The target, a putative bacterial L-ascorbate 6-phosphate lactonase, presents a site of mixed chemistry. A β-strand offers backbone hydrogen bonds, tryptophans and other nonpolar side chains offer surfaces to cover, and glutamates place negative charge close by. A binder has to reconcile all three.

Target sequence: MSKVQSITRESWILSTFPEWGSWLNEEIEQEQVAPGTFAMWWLGCTGIWLKSEGGTNVCVDFWCGTGKQSHGNPLMKTGHQMQRMAGVKKLQPNLRTTPFVLDPFAIRQIDAVLATHDHNDHIDVNVAAAVMQNCADDVPFIGPQTCVDLWVGWGVPKERCIVVKPGDRSESERY

Starting binder, a 63-residue minibinder: MEKLTFREKLRFIRREIRENPGNITIKFLFNLRTLSATVFILRLLPDGSRSRVEVYLDLRKLD

Predicted complex (target, then binder):
């Protein structure tokens, strides 16, 4: 059973302990975006939810974790060792400092999941699992090849993924 | 609030985020016809109630 099939809301709660509830789901669902306007919500860290006229919804870099230690590797020394080998003298833990405001498992409608790069705080296995389990079966996962490799490794079908590159003239900006 | 400069409005928003702990987020509603944005500081309070603070920005006047 792949990760996107086996991960549950309960497993997400137990790994992150989201103390302050996921209250933004209803706000986003109820927002009526007038013609000529669009809405954007900050989801913490670098995560963004975009809603356009006509009800098109997209998330970008939606992360639902607390830090590298909370993702099953409590010793981030491997990551820190690589940073030291690259010459970084002061290592920083990659910890979440912003509240959880959006419950990924309460998302019922989304038109695309985007990630800009494959750092752990910009792409999330729980978001992928929630979308795969609870949203339409044609929602694309869009990002550079390294993000697509992560999604596929978690069990997102390759045919649902769209690889994008900076400056590619042949690609549509439908998102 | 309407008398504040664009930069002073941004400082107010940043101060609200930094100084008010709790379950907070930011919403932007962009109007592409008028080149403006309404910034909403949204908060879920411990008693379950919600607060909403609005700041209007004219993106044509970034001074």
């Amino acid at each position: 059973m792949s990760k996107v099939q086996s991960i549950t809301r309960e497993s997400w709660i137990l790994s992150t302990f989201p103390e302050w509830g996921s209250w933004l789901n209803e706000e986003i669902e109820q927002e009526q975006v007038a013609p000529g306007t669009f809405a954007m919500w900050w989801l913490g860290c670098t995560g963004i939810w975009l809603k356009s006229e006509g009800g098109t919804n997209v998330c970008v870099d939606f992360w639902c974790g607390t830090g590298k230690q909370s993702h099953g590797n409590p010793l981030m020394k491997t990551g820190h060792q690589m940073q030291r080998m690259a010459g970084v003298k002061k290592l920083q833990p990659n910890l979440r400092t912003t509240p959880f405001v959006l419950d990924p498992f309460a998302i019922r409608q989304i038109d695309a999941v985007l990630a800009t790069h494959d750092h752990n705080d910009h792409i999330d296995v729980n978001v992928a699992a929630a979308v795969m389990q609870n949203c339409a079966d044609d929602v694309p996962f869009i990002g550079p090849q390294t993000c697509v490799d992560l999604w596929v490794g978690w069990g997102v079908p390759k045919e649902r993924c769209i690889v994008v590159k900076p400056g590619d003239r042949s690609e549509s900006e439908r998102y | 609030m309407e008398k504040l400069t664009f930069r002073e409005k941004l400082r107010f928003i940043r101060r609200e985020i930094r100084e008010n702990p709790g379950n907070i987020t930011i919403k932007f509603l962009f109007n592409l016809r008028t080149l403006s944005a309404t910034v909403f500081i949204l908060r879920l309070l411990p008693d379950g109630s919600r607060s909403r603070v609005e700041v209007y920005l004219d993106l044509r006047k970034l001074d």

In the starting design, the binder's first strand pairs with the target from Gly36 to Trp42. Its second and third strands reach the target's helical Trp23 and Glu27 and the loop residue Trp20. All structures and outcomes here are computer predictions, judged by a model's score for the interface, with nothing measured. Each variant is built on the incumbent, the best design so far, and compared with it. Mutations always refer to the binder.

## Variant 1: position 44

Leu44His has a negative predicted effect. On the binder's second strand, leucine rests against target Trp23, and histidine reaches both Trp20 and Trp23. However, binder Asn23 loses its hydrogen bond to target Trp23, and binder Arg52 loses its salt bridge to target Glu27. The polar ring may suit this spot less well than a nonpolar chain.

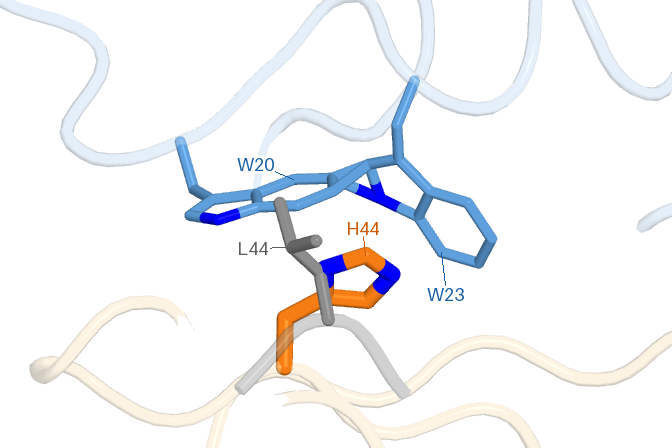
Leu44His beside target Trp20 and Trp23, with the old side chain gray, the new one orange and target residues blue, as in all close-ups. Dashes in these pictures mark polar contacts in a single prediction; the text follows the consensus of the predictions, so the two can differ.

## Variant 2: position 44

With Leu44Met, the score is essentially unchanged, and leucine stays. Methionine also spans target Trp20 and Trp23 and also gives up the binder's Arg52 salt bridge, so that loss alone is unlikely to explain the histidine result. A flexible nonpolar chain appears to be an adequate substitute.

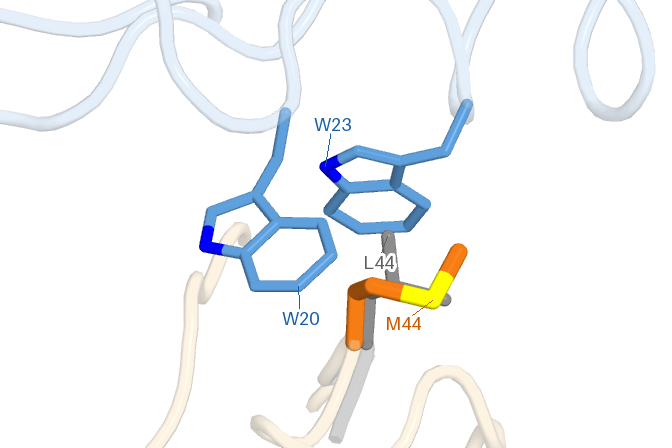
Leu44Met with target Trp20 and Trp23.

## Variant 3: positions 25 and 43

Thr25Val/Arg43Ile is far inferior by the score, and the model cannot place the binder with confidence. In the incumbent, first-strand Thr25 lies against target Trp23, Leu24 and Val101 and hydrogen-bonds to the backbone of target Trp42. Second-strand Arg43 only grazes target Trp23. Valine has threonine's shape without its hydroxyl, making a lost hydrogen bond a plausible cause, though the two mutations are not separated.

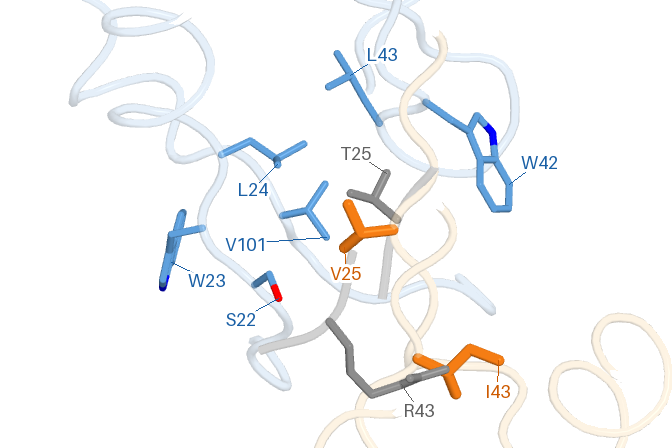
Thr25Val/Arg43Ile with target residues including Trp23, Leu24, Trp42 and Val101.

## Variant 4: positions 27 and 30

The predicted effect of Lys27Phe/Phe30Tyr is strongly negative, leaving no reliable binding geometry. Both positions lie on the pairing strand. Lys27 forms salt bridges with target Glu27 and Glu31 and leans on Trp41, while Phe30 covers target Phe38 and Met40. The variant removes a complementary charge and adds a hydroxyl at a nonpolar contact, and either could be responsible.

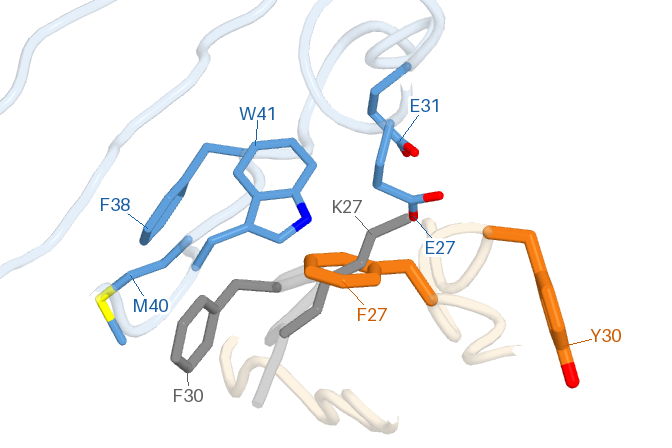
Lys27Phe/Phe30Tyr laid onto the incumbent's pose, with target Glu27, Glu31, Phe38, Met40 and Trp41.

## Variant 5: positions 31 and 32

Asn31Thr/Leu32Thr scores as inferior to the incumbent. At the end of the first strand, Thr31 touches target Thr37 as asparagine did. In the following loop, Thr32 keeps leucine's backbone bond to target Gly36 and its contact with Phe38, and adds another hydrogen bond to the Gly36 backbone.

Farther away, binder Asn23 and Thr25 lose hold of target Trp23, while binder Thr25 gains target Trp20 and binder Arg50 gains target Trp23. This rearrangement, or a less hydrophobic cover for target Phe38, may outweigh the added bond.

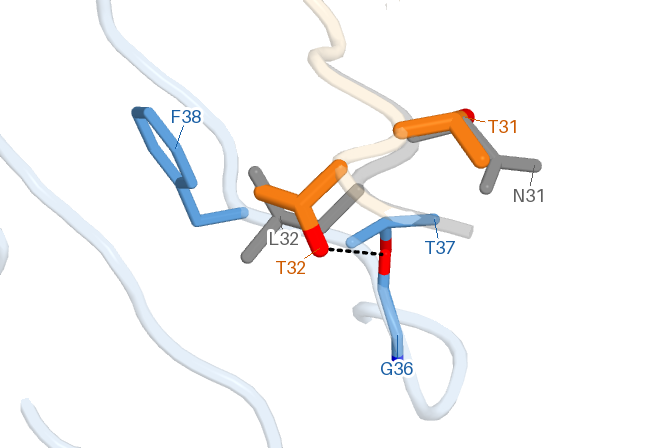
Asn31Thr/Leu32Thr with target Gly36, Thr37 and Phe38.

## Variant 6: positions 26 and 31

For Ile26Leu/Asn31Asp the predicted effect is positive, and this variant becomes the incumbent. Leu26 keeps isoleucine's backbone pairing and side-chain contact with target Trp42, and Asp31 still rests on target Thr37. The one addition is binder Arg33 touching target Gly36. Leucine might fit the indole ring better, but such similar contacts neither explain the gain nor assign it to one mutation.

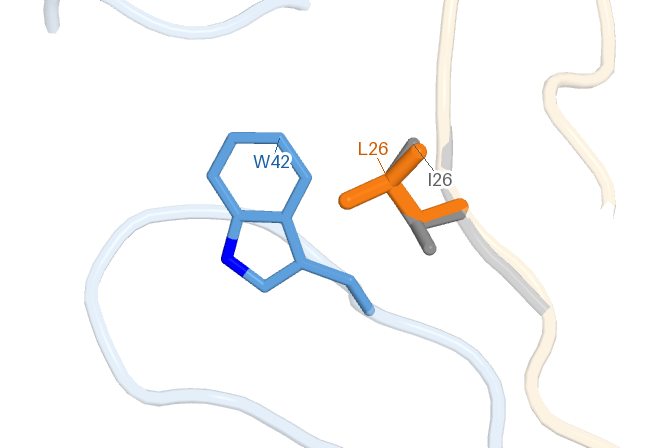
Ile26Leu with target Trp42.

## Variant 7: positions 27 and 50

Lys27Met/Arg50Ser falls far below the incumbent by the score. Methionine still touches target Glu31 and Trp41 but cannot form lysine's salt bridges to Glu27 and Glu31. On the third strand, Arg50 lay against target Trp23, whereas serine makes no lasting contact. Removing two positive charges from a binder facing glutamates is a likely cost, as is the lost tryptophan contact, and their shares are unknown.

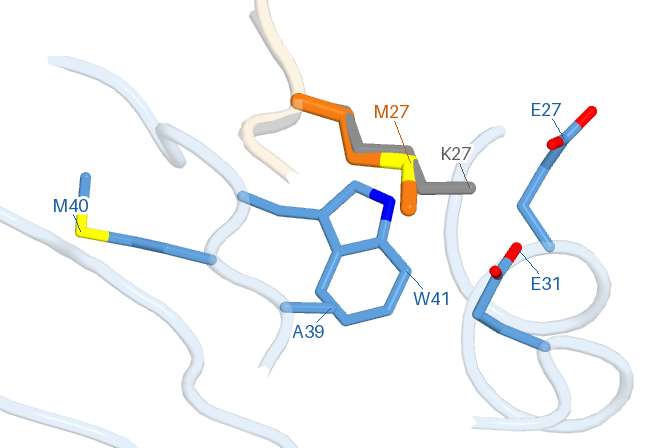
Lys27Met with target residues including Glu27, Glu31 and Trp41.

## Variant 8: positions 30 and 50

Phe30Arg/Arg50Leu has a large negative predicted effect, and no dependable complex emerges. Arginine puts a charge where the phenyl ring covered target Phe38 and Met40, a surface poorly equipped to compensate for it. Leucine simultaneously replaces the arginine lying on target Trp23, so the blame cannot be pinned on position 30.

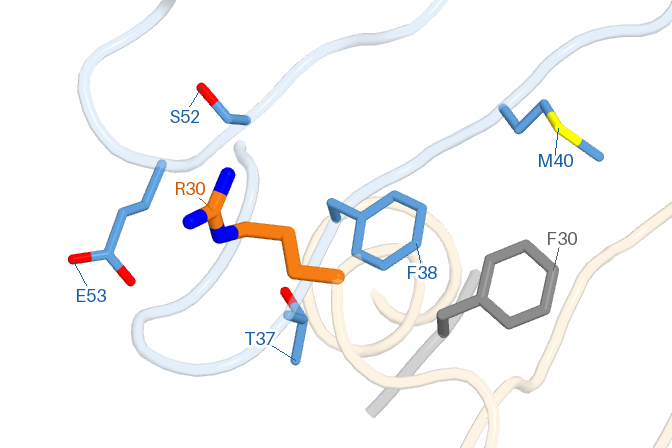
Phe30Arg laid onto the incumbent's pose, with target residues including Thr37, Phe38 and Met40.

## Variant 9: positions 28 and 50

By the score, Phe28Arg/Arg50Tyr is greatly inferior, with the binder's placement left uncertain. Phe28 sits midway along the first strand, pairing with the backbone of target Met40 and covering its side chain. A charged group is probably a poor partner for that thioether. Tyrosine could in principle stack on target Trp23, but its own effect cannot be read here.

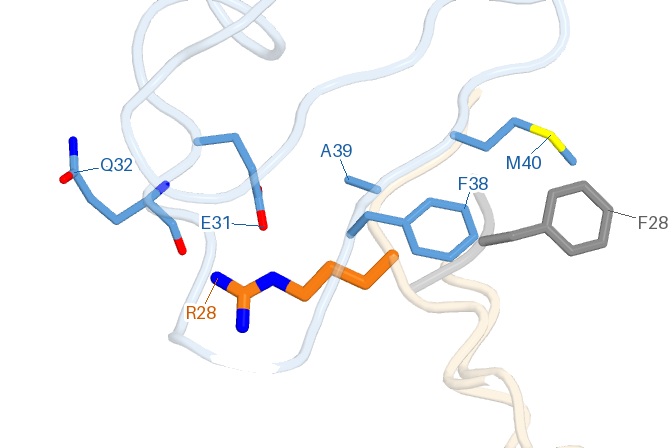
Phe28Arg laid onto the incumbent's pose, with target residues including Phe38, Ala39 and Met40.

## Variant 10: position 23

Asn23His is superior by the score and is carried forward. In the incumbent, this loop asparagine just before the first strand only brushes target Trp20, Trp23 and Pro99. Histidine brushes Trp20 and Pro99. The gain belongs to this single mutation, but these faint contacts do not account for it.

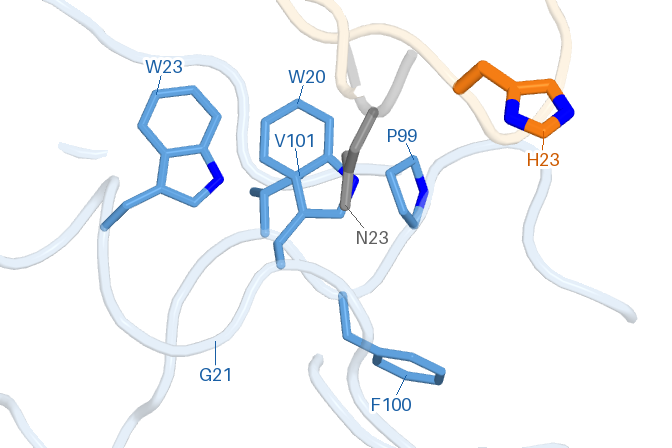
Asn23His with target residues including Trp20, Trp23 and Pro99.

## Variant 11: positions 26 and 28

A sharply negative predicted effect follows Leu26Met/Phe28Gln, and the model settles on no trustworthy arrangement. The original residues pair with the backbones of target Trp42 and Met40, respectively, and cover their side chains. Methionine remains nonpolar, so the change from phenyl ring to polar amide is the likelier culprit. That reading agrees with Phe28Arg, though neither variant isolates position 28.

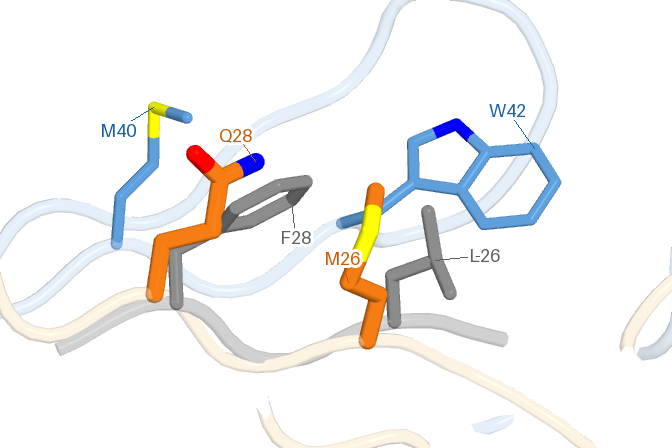
Leu26Met/Phe28Gln with target Met40 and Trp42.

## Variant 12: position 21

Pro21Thr leaves the score about level and is not kept. The loop proline has no persistent contact with the target, and threonine only skims target Thr97. This peripheral position seems to add little with either side chain.

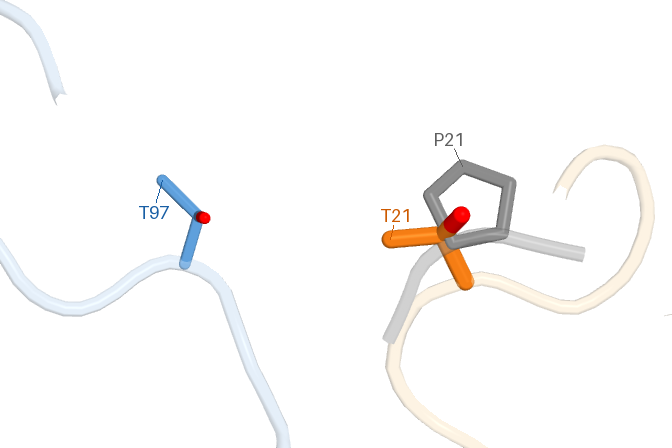
Pro21Thr with target Thr97.

## Variant 13: positions 29 and 44

Leu29Asn/Leu44Ala is inferior by the score. First-strand Leu29 covers target Ala39, whereas asparagine merely grazes Thr37 and Phe38. Leu44, which by now lies against target Glu19 and Trp20, keeps only Trp20 as alanine. Binder Gly22 gains a backbone hydrogen bond to target Trp20, and binder Lys27 loses its salt bridge to target Glu27. Reduced nonpolar packing at either mutated position could underlie the decline.

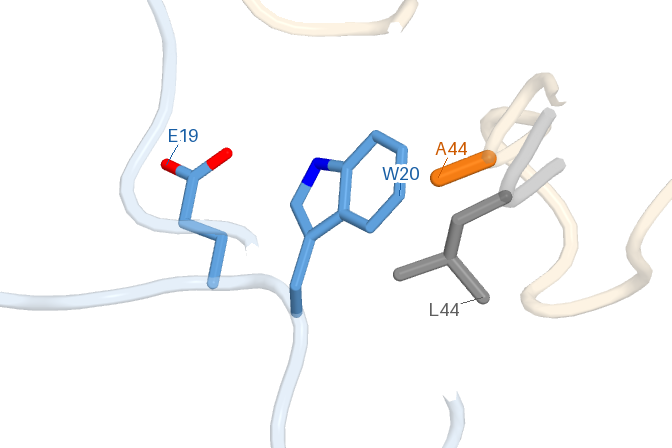
Leu44Ala with target Glu19 and Trp20.

## Variant 14: position 50

The predicted effect of Arg50His is positive, making it the new incumbent. Arginine contacts target Trp23 alone, while histidine lies against both Trp20 and Trp23. A compact aromatic ring plausibly fits this pair of indoles well. The gain comes even though binder Lys27 loses its salt bridge to target Glu27, suggesting that this particular bridge and the charge at position 50 are both dispensable.

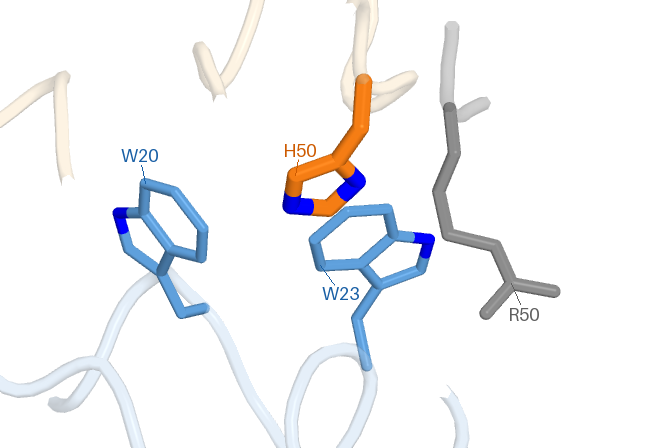
Arg50His with target Trp20 and Trp23.

## Variant 15: position 32

Leu32Ala proves inferior by the score. Alanine preserves the loop's backbone hydrogen bond to target Gly36 but no longer reaches Phe38. This single mutation points to the value of leucine's hydrophobic bulk, and fits the earlier decline when the smaller, more polar threonine occupied the position.

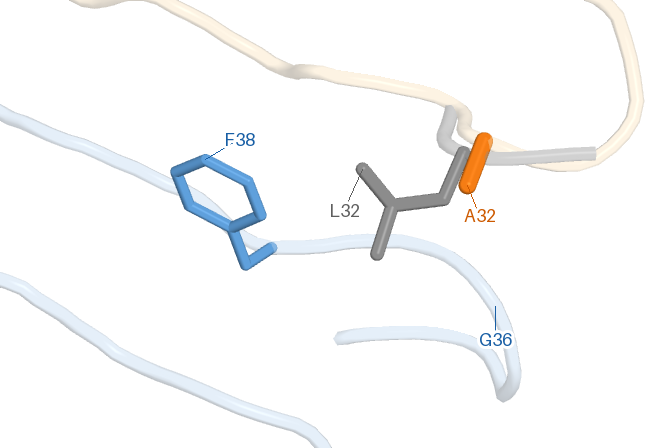
Leu32Ala with target Gly36 and Phe38.

## Variant 16: position 30

On its own, Phe30Gln has a strongly negative predicted effect, and the model loses confidence in where the binder sits. Phenylalanine paired with the backbone of target Phe38 and packed against Phe38 and Met40. Glutamine has the same backbone groups, so the side chain is implicated. Together with the tyrosine and arginine variants, this suggests a need for a large, wholly nonpolar group.

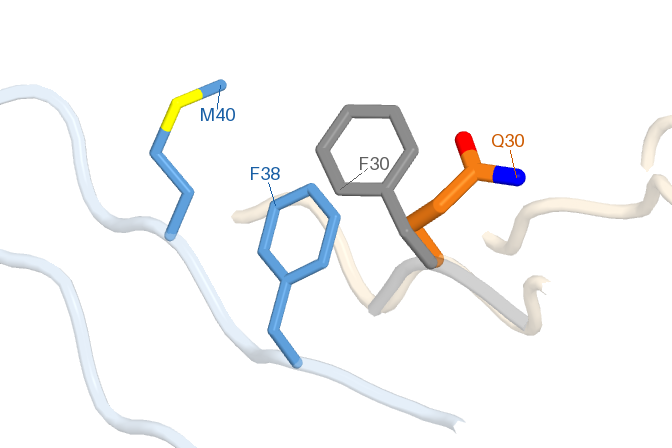
Phe30Gln with target Phe38 and Met40.

## Variant 17: positions 24 and 26

Ile24Met/Leu26Asp ranks as far inferior by the score and yields no convincing docked structure. First-strand Ile24 makes only glancing contact with target Trp20 and Pro99, while Leu26 pairs with and covers target Trp42. Aspartate would press a charge against the indole and tends to disfavor β-strands. It is the more probable cause, although a contribution from methionine remains possible.

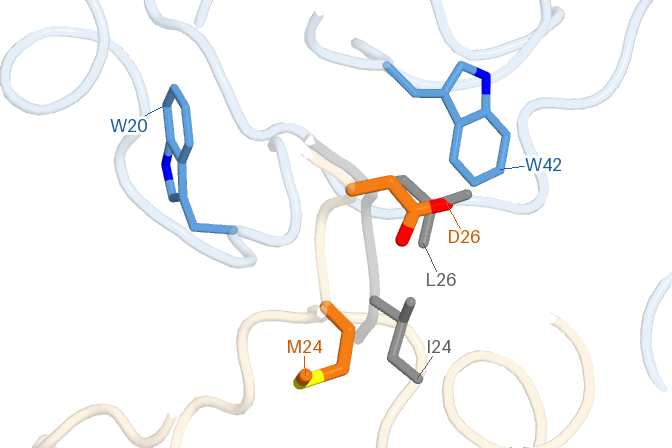
Ile24Met/Leu26Asp with target Trp20 and Trp42.

## The resulting design

The best design overall is variant 14, which carries Asn23His/Ile26Leu/Asn31Asp/Arg50His. It is far superior to the start by the score, and its interface is predicted with confidence.

Final binder: MEKLTFREKLRFIRREIRENPGHITLKFLFDLRTLSATVFILRLLPDGSHSRVEVYLDLRKLD

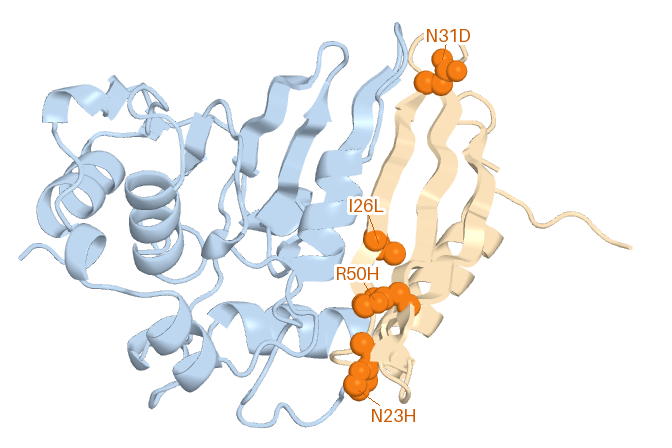
The whole final complex, with the target pale blue, the binder pale orange and side chains that differ from the start as orange spheres.

## What the target asks of a binder

The predictions favor an edge-to-edge strand pairing, with binder residues 26, 28, 30 and 32 bonding to the backbones of target Trp42, Met40, Phe38 and Gly36. These positions appear to need substantial nonpolar side chains: leucine at 26 and 32, phenylalanine at 28 and 30. Single mutations support this at 30 and 32, while the evidence at 26 and 28 comes from paired mutations.

Between and beside them, the favored design keeps a hydroxyl at binder Thr25 for the target's Trp42 backbone, a positive charge at Lys27 for target Glu31, and Leu29 over target Ala39, none tested alone. Binder Arg52 pairs with target Glu27, although one variant drops that bridge with little change.

Around target Trp20 and Trp23, the predictions favor histidine at binder position 50 and leucine or methionine at 44, where histidine does worse. Binder Leu42 also covers both rings. Histidine at binder position 23 helps for reasons that remain unclear.

The changes to avoid are polar or charged groups at the nonpolar positions of the pairing strand, a shortened side chain at 32, and extra hydrogen bonds gained at the expense of hydrophobic cover.